Engineer: The target is the pyridoxamine 5'-phosphate oxidase N-terminal domain-containing protein from Ktedonobacterales, possibly one domain of it: MSLELNPHVTERLRSDEIAWLNTVRPDGRPHSIPVWFLWEEESILIFSKPDNQKIRNLRQNHFVTLTLDNTRGGGDVVILEGTAELLEVGAANASIPTYNEKYSDGLKRIGVSPENFTKLYSQPIRIAITRLVG

The starting nanobody, numbered sequentially, is: EVQLVESGGGLVQAGGSLRLSCAASGFIFSERVMYWYRQAPGKEREWVAAIYRRGTAKYADSVKGRFTISRDNSKNTVYLQMNSLKPEDTAVYYCNVTVPTWGKGSESYWGQGTQVTVSS

This is the structural model for those sequences.
Amino acid sequence: MSLELNPHVTERLRSDEIAWLNTVRPDGRPHSIPVWFLWEEESILIFSKPDNQKIRNLRQNHFVTLTLDNTRGGGDVVILEGTAELLEVGAANASIPTYNEKYSDGLKRIGVSPENFTKLYSQPIRIAITRLVG
Amino acid sequence: EVQLVESGGGLVQAGGSLRLSCAASGFIFSERVMYWYRQAPGKEREWVAAIYRRGTAKYADSVKGRFTISRDNSKNTVYLQMNSLKPEDTAVYYCNVTVPTWGKGSESYWGQGTQVTVSS
């Protein structure tokens, strides 16, 4: 029943810092932005600022793709299709310690404490992967 | 139509136990993460526990070690076993699910809630 991903893809999901989240605007135009993400329990968790373009898109269209590319030449690209859910406040709180561990260097780099990050990026998004495209 | 119906609340003395149930319908239960929240008078609703599709459970720090969430996919039911109850656990307890919906993004659904009152 659940999608089975090969070990290479799951390692990329575990280790890659950035995924490109692709969403669709209400008028059909595509939107693509880099996001931090956590691979956990066969889903992808993203924390977002509320009410930005990706959130407005997701309120009207839950279909997404995610692109992982950590090569300069595009030699090892992972493309996933999924469905997104905008979760209630607090629903992802138990995952915050693991998320902060993955992004500890990233949080230092942007000068944001874990506590302040949680306040600013208060909208959890969970994406269920439905298909491996490539 | 998504429906969530909580039951099992009541009055219990501190140190006691209660088991809550949430019967779900209108969506594919086995594919969704299920949540318990609670709301004490005058407070914002707060997350209590989550159970993932495969049975992994997560808990708020305030209830770890005392509460156990579980699910029975054959009965479309999620449970919350509450042990060692404290007066601060007094609240209305709600079952919650978020479901992606064609033509919309996703929608969050709540049950009507079940009252838990813990007397000292």
């Amino acid at each position: 029943m659940s999608l089975e991903l090969n070990p290479h893809v799951t390692e990329r999901l575990r280790s890659d810092e950035i995924a490109w989240l692709n969403t669709v605007r209400p008028d059909g135009r595509p939107h693509s932005i880099p996001v931090w993400f956590l691979w956990e329990e066969e889903s992808i968790l993203i924390f977002s600022k509320p009410d930005n373009q990706k959130i407005r898109n997701l309120r009207q269209n839950h279909f997404v793709t995610l692109t992982l590319d950590n090569t300069r030449g595009g030699g090892d690209v992972v493309i996933l299709e999924g469905t997104a859910e905008l979760l209630e406040v607090g629903a992802a709180n138990a995952s915050i310690p693991t998320y902060n561990e993955k992004y500890s260097d990233g949080l230092k780099r942007i000068g944001v404490s874990p506590e302040n990050f949680t306040k600013l990026y208060s909208q959890p998004i969970r994406i269920a992967i439905t298909r491996l495209v490539g | 139509e998504v429906q969530l119906v909580e039951s099992g609340g009541g009055l219990v003395q501190a140190g006691g136990s209660l088991r809550l149930s949430c019967a779900a319908s209108g969506f594919i239960f086995s594919e969704r993460v299920m949540y318990w929240y609670r709301q004490a008078p005058g407070k914002e609703r707060e997350w209590v526990a989550a159970i993932y599709r495969r049975g992994t459970a997560k808990y708020a720090d305030s209830v770890k070690g005392r509460f156990t969430i579980s699910r029975d996919n054959s009965k479309n039911t999620v449970y919350l076993q509450m042990n060692s109850l404290k007066p601060e656990d007094t609240a209305v307890y709600y079952c919650n699910v978020t479901v992606p919906t064609w033509g919309k993004g996703s929608e969050s659904y709540w049950g009507q809630g079940t009252q838990v009152t813990v007397s000292s």

Analyst: All structures and binding changes here are computed predictions, not measurements.

Engineer: What do the binder replacements T98I, W102F and S106H do to binding strength?

Analyst: Predicted binding falls sharply. In the starting design, our reference, T98 and S106 rest against target E85, S106 hydrogen-bonds to the target's L86 backbone, and W102 touches target F63. The variant has no reliable pose, so the cause is unclear.

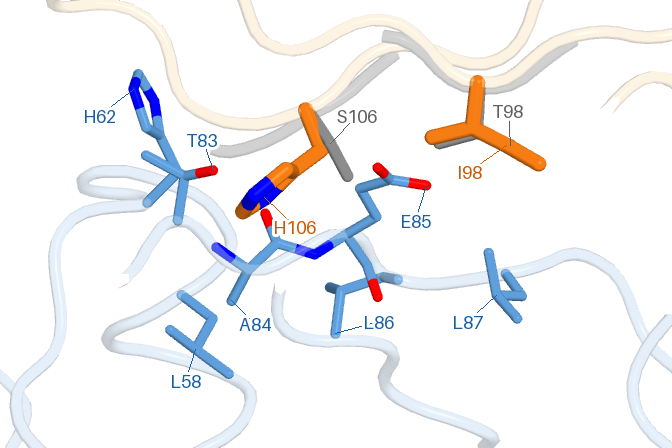
S106H and T98I overlaid on the reference pose near target E85, L86 and L87, with old side chains gray, new ones orange and target residues blue. Dashes in these pictures mark polar contacts in a single prediction; some don't hold up in repeat predictions, and the text doesn't count them.

Engineer: Any binding benefit from Y35V, K58M and W102R?

Analyst: None; they are a large predicted liability, with no dependable pose. Valine cannot make Y35's hydrogen bond to target R126, methionine lacks the charge for K58's salt bridge to target E40, and arginine replaces the ring touching target F63. Any of these could matter.

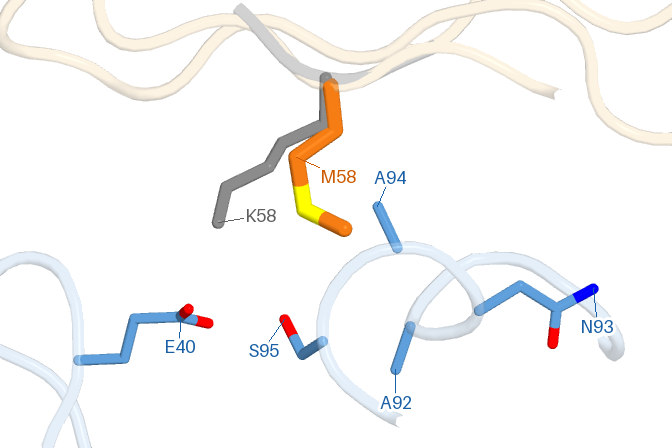
K58M overlaid on the reference pose near target E40, A94 and S95.

Engineer: Do V33T, K58R and P100R bring a gain in affinity?

Analyst: No, predicted affinity drops steeply. V33 originally lies against target R126, and P100 against target H62 and E85. Both become more polar, while position 58 stays positive. Without a trustworthy pose, I cannot separate their effects.

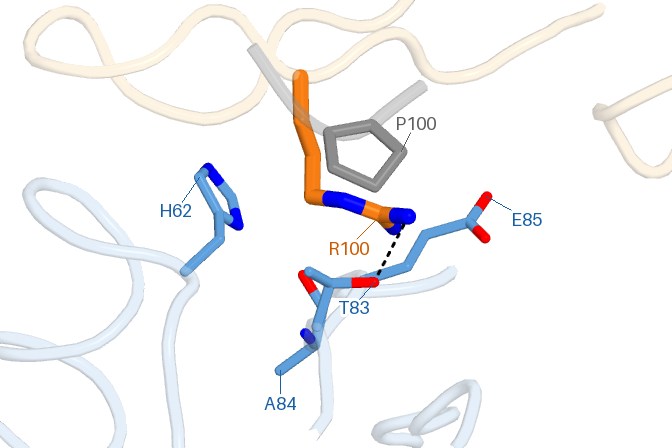
P100R near target H62, T83 and E85.

Engineer: Real talk, are R32K, Y35T and G103F bad news for binding?

Analyst: Yes, predicted binding suffers badly and the pose is uncertain. Lysine keeps the charge R32 uses to pair with target E85, but changes its geometry. Threonine removes Y35's ring from target A91, and phenylalanine adds bulk where glycine only grazes target Q60.

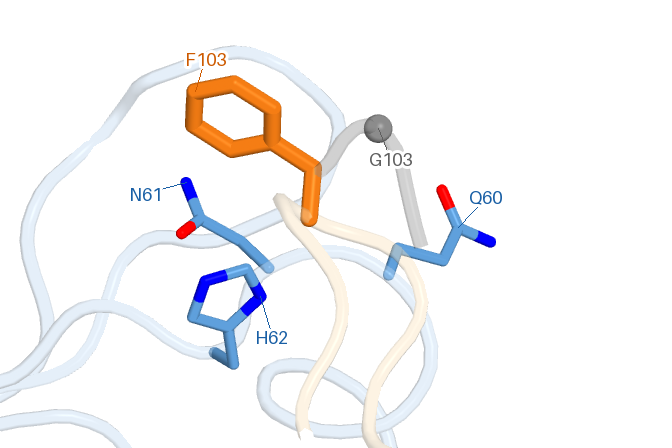
G103F overlaid on the reference pose near target Q60, N61 and H62.

Engineer: Do Y52N, N96K and P100T push affinity up or down?

Analyst: Far down, in the prediction. The variant gives up Y52's ring against target E41 and P100's against target H62 and E85. Lysine at 96 might seem suited to nearby target E88, but no convincing pose emerges to support that pairing.

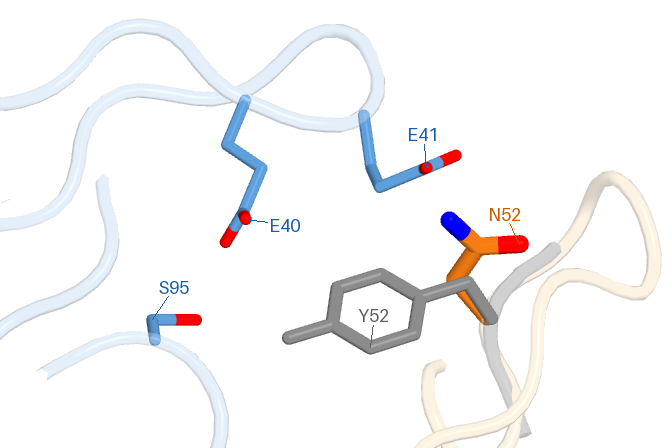
Y52N overlaid on the reference pose near target E40, E41 and S95.

Engineer: I only have budget for variants that improve binding. Does T98V qualify?

Analyst: It qualifies; predicted binding rises, and this becomes the reference. Swapping threonine's hydroxyl for a methyl keeps this CDR3 residue against target E85 and adds target L87. The nonpolar contact probably explains the gain, which comes despite losing the bonds from Y35 to target R126 and K58 to target E40, and S106's contact with E85.

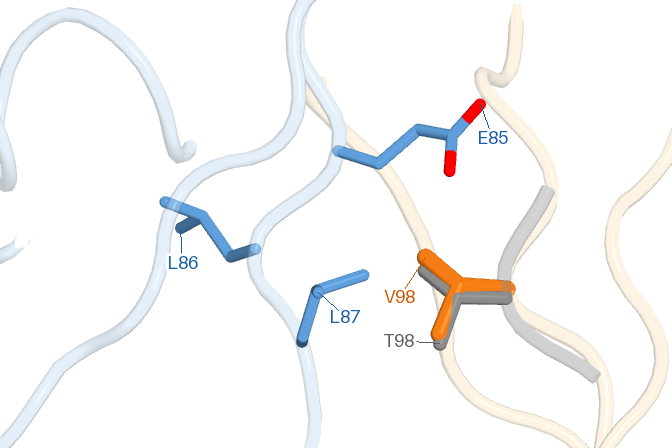
T98V near target E85, L86 and L87.

Engineer: What is the impact of R32G?

Analyst: Predicted binding strength decreases greatly, leaving no reliable pose. Glycine removes the CDR1 side chain that forms a salt bridge with target E85. As the only replacement, it suggests that this pairing anchors the binder, though added loop flexibility could contribute.

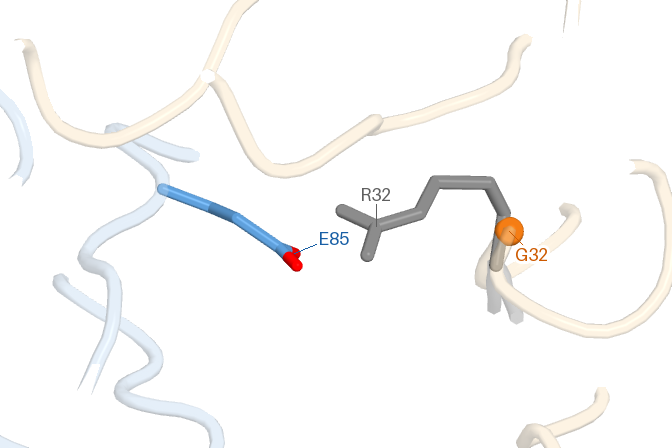
R32G overlaid on the reference pose near target E85.

Engineer: Is there any benefit from R32D, Y52F and P100A?

Analyst: None; predicted binding is much weaker. D32 puts a negative charge beside target E85, likely turning attraction into repulsion. F52 touches target E41 and R126 but loses tyrosine's hydrogen bonds to E40 and R126. A100 keeps target H62 and loses E85. Nearby, binder K104 and G105 lose backbone hydrogen bonds to target H62 and R59, and K58 regaining target E40 does not compensate.

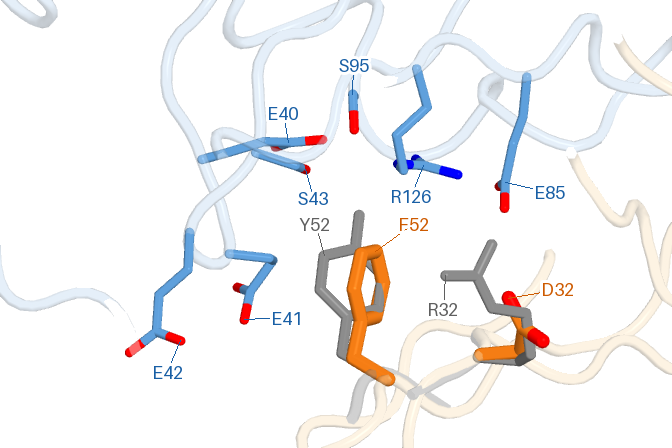
Y52F and R32D with target E40, E41, E85 and R126.

Engineer: Is R53Y a gain-of-affinity replacement?

Analyst: No, it reduces predicted affinity. In this reference, R53 of CDR2 makes a salt bridge and a backbone hydrogen bond with target E42. Tyrosine lies against target E42 and S43 but makes neither bond, so this acidic loop seems to prefer a positive partner.

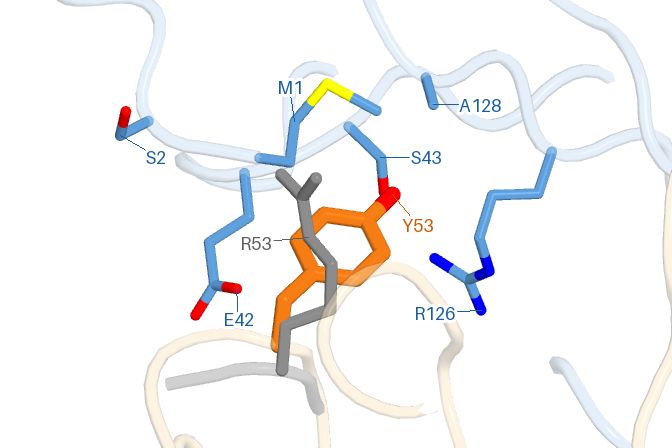
R53Y near target E42 and S43.

Engineer: Are T56S, Y59H and T101Q bad news?

Analyst: No, good news: predicted binding rises, and all three enter the reference. S56 hydrogen-bonds to target E41, which threonine merely touches. Q101 turns a faint contact with target H62 into a hydrogen bond through its backbone. H59 gives up tyrosine's marginal contact with target A94, while binder K58 gains bonds to target E40 and S95. The added polar contacts may explain it, but no single replacement can take the credit.

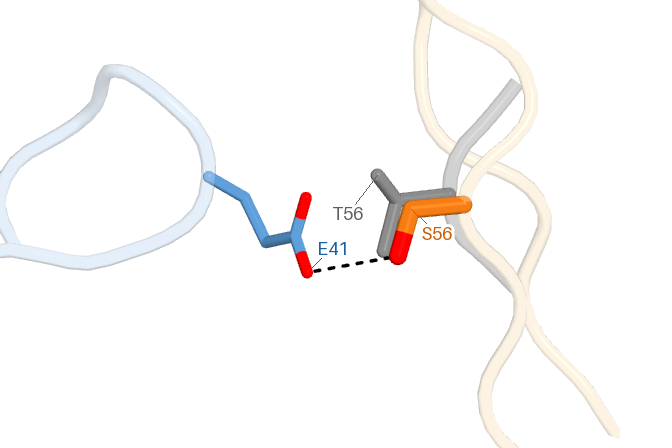
T56S beside target E41.

Engineer: Which way do E31Q, G103V and S106R move affinity?

Analyst: Sharply down, as modelled, with no settled pose. E31 has no consistent target contact, G103 skims target Q60 and H62, and S106 bonds to the target's L86 backbone. Enlarging those two small CDR3 residues may crowd the loop or alter its shape.

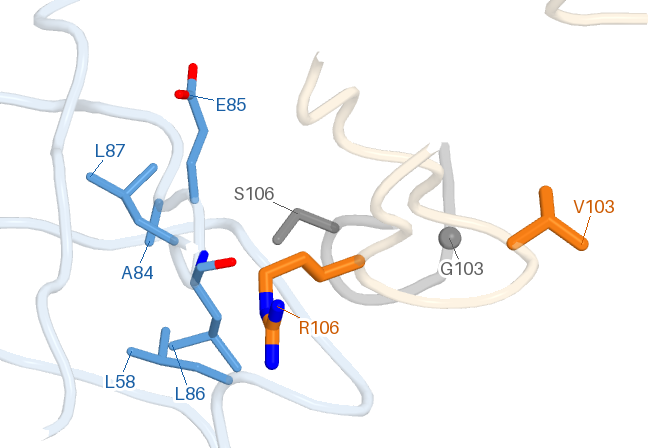
S106R and G103V overlaid on the reference pose, with target L58, E85 and L86.

Engineer: Do V33I, Y52F and Q101Y earn a place in my budget?

Analyst: They don't; predicted binding goes down. Though larger, I33 makes less contact with target R126 than valine does. F52 touches R126 but loses the hydrogen bond to it and the contact with target E41, and binder K58 loses its bond to target S95. Y101 keeps the backbone bond to target H62, so the trouble may lie around R126.

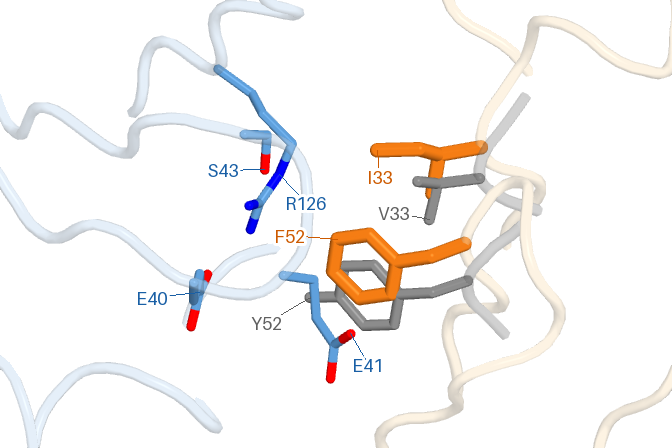
Y52F and V33I near target E40, E41 and R126.

Engineer: How do K58A, W102L and G105Y affect binding strength?

Analyst: It is predicted to collapse, and the pose is unresolved. Alanine cannot make K58's bonds to target E40 and S95. G105 forms a backbone hydrogen bond with target R59, perhaps in a conformation that tyrosine disfavors. W102 only brushes target H62, so it has little direct contact to lose.

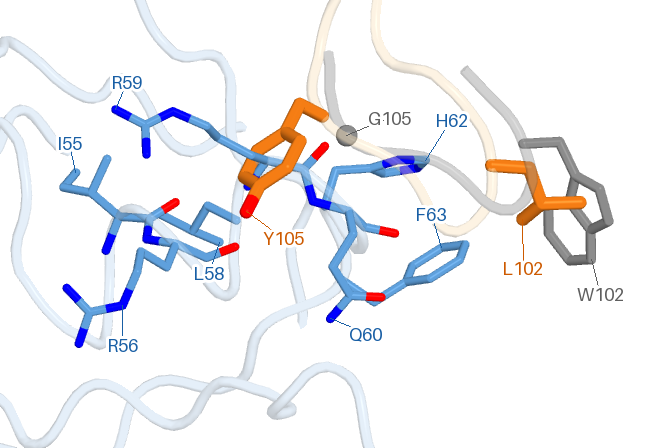
G105Y and W102L overlaid on the reference pose near target R59, H62 and F63.

Engineer: Any benefit from Y52F, P100A and S106A?

Analyst: None; the predicted loss is large, with no credible pose. The variant removes the hydroxyls of Y52, which bonds to target R126, and S106, which bonds to the target's L86 backbone. It also shrinks P100, which covers target H62, T83 and E85.

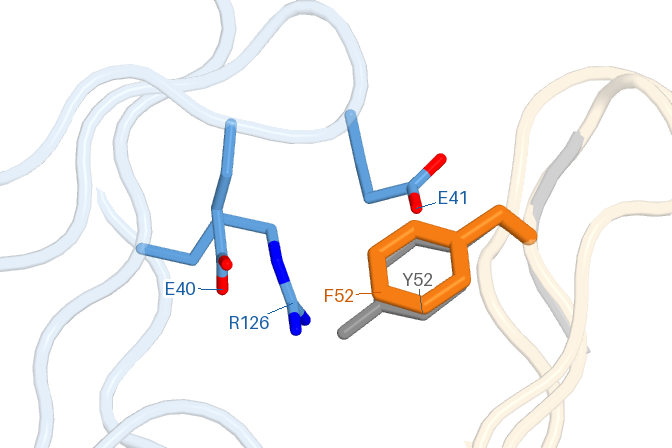
Y52F overlaid on the reference pose near target E40, E41 and R126.

Engineer: Do R53N, K58R and S106V raise affinity?

Analyst: No, they greatly reduce predicted affinity. Asparagine lacks the charge for R53's salt bridge to target E42, arginine reshapes the partner of target E40, and valine lacks serine's hydroxyl for the target's L86 backbone. The pose is too uncertain to single one out.

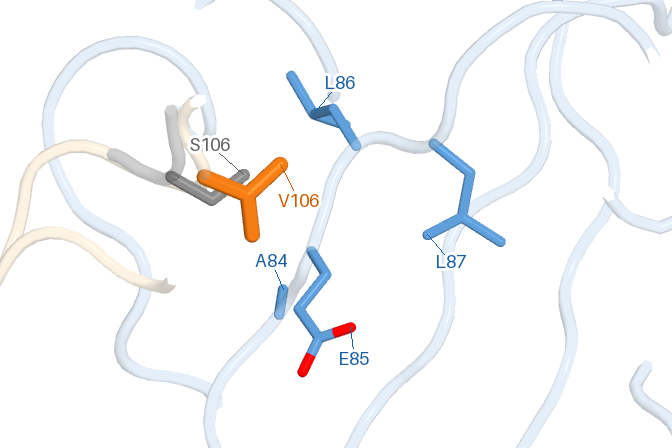
S106V overlaid on the reference pose near target E85, L86 and L87.

Engineer: Frankly, do S56T, V98P and P100A hurt binding?

Analyst: Yes, severely, in the prediction. T56 still bonds to target E41, and P98 still touches target E85 and L87. A100 keeps target H62 but loses T83 and E85. Binder S106 gains contacts, while W47, K58 and K104 lose theirs with target A94, S95 and H62, respectively. Moving the proline may reshape CDR3, and alanine may be too small at 100.

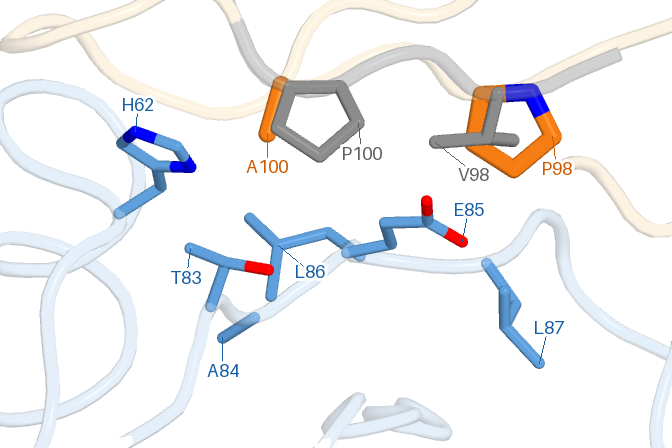
P100A and V98P near target H62, T83, E85 and L87.

Engineer: Does Y52F alone push affinity up or down?

Analyst: Neither direction, it seems; predicted affinity is about the same, so the reference stays. The ring lies against target E41 and R126. Its hydrogen bond to R126 disappears, as does K58's to target S95, at little apparent cost. Y52F by itself is therefore unlikely to explain the earlier losses in variants containing it.

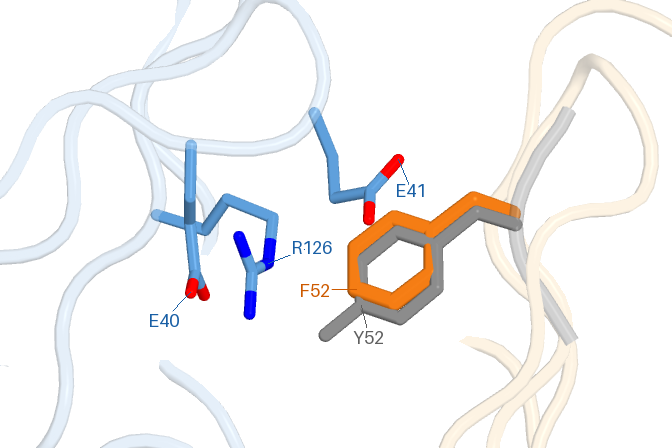
Y52F near target E40, E41 and R126.

Engineer: Do Y52F, P100L and W102T qualify for the budget?

Analyst: They qualify; predicted binding goes up, and all three are kept. F52 again touches target E41 and R126. L100 covers target H62, T83 and E85, as proline does, and T102, like tryptophan, only grazes H62. Binder W110 gains a hydrogen bond to target E88, while K58 and S106 gain contact with target E41 and E85, respectively. Since Y52F alone is neutral, the CDR3 pair probably helps, though their shares are unknown.

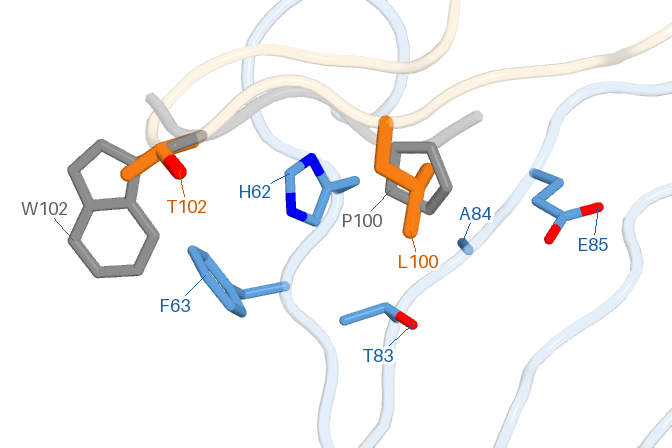
P100L and W102T near target H62, F63, T83 and E85.

Engineer: Which design is best overall?

Analyst: This one, carrying Y52F, T56S, Y59H, T98V, P100L, T101Q and W102T. It has a confidently modelled interface and far better predicted binding than the start: EVQLVESGGGLVQAGGSLRLSCAASGFIFSERVMYWYRQAPGKEREWVAAIFRRGSAKHADSVKGRFTISRDNSKNTVYLQMNSLKPEDTAVYYCNVVVLQTGKGSESYWGQGTQVTVSS

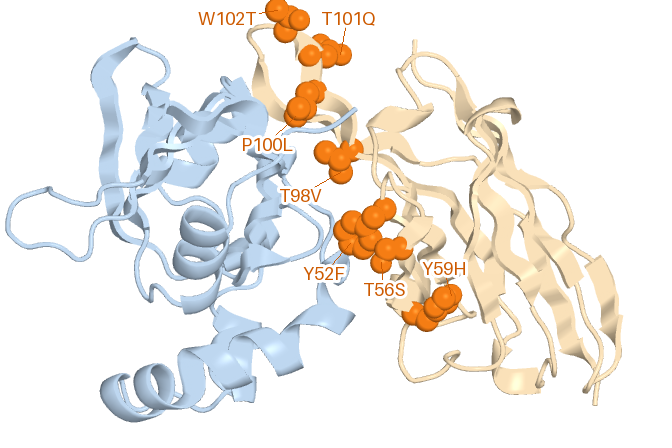
The final complex, with the target pale blue, the binder pale orange and the changed side chains as orange spheres.

Engineer: What does this target want from a binder?

Analyst: The predictions favor positive side chains facing its glutamates: binder R32 for target E85, K58 for E40 and R54 for E42. R53 is worth keeping too, although its salt bridge is absent from the final model. Binder S56 supplies a hydroxyl for target E41, and S108 and W110 bond to E88.

They also favor nonpolar contact: valine at binder 98 against target L87, leucine or proline at 100 across H62, T83 and E85, and an aromatic ring at 52, with its hydroxyl optional. Binder Y35, Y37 and W47 hold the target stretch from E88 to A94. In CDR3, the backbones of Q101, K104 and G105 bond to target H62 and R59, and S106 bonds to the L86 backbone.

The clearest things to avoid are stripping the side chain from R32 or swapping R53 for tyrosine. An acid at 32, alanine at 100, added bulk at 103 or 105, and replacements of Y35, K58 or S106 also accompany large predicted losses, but only in combinations, so those warnings are less certain.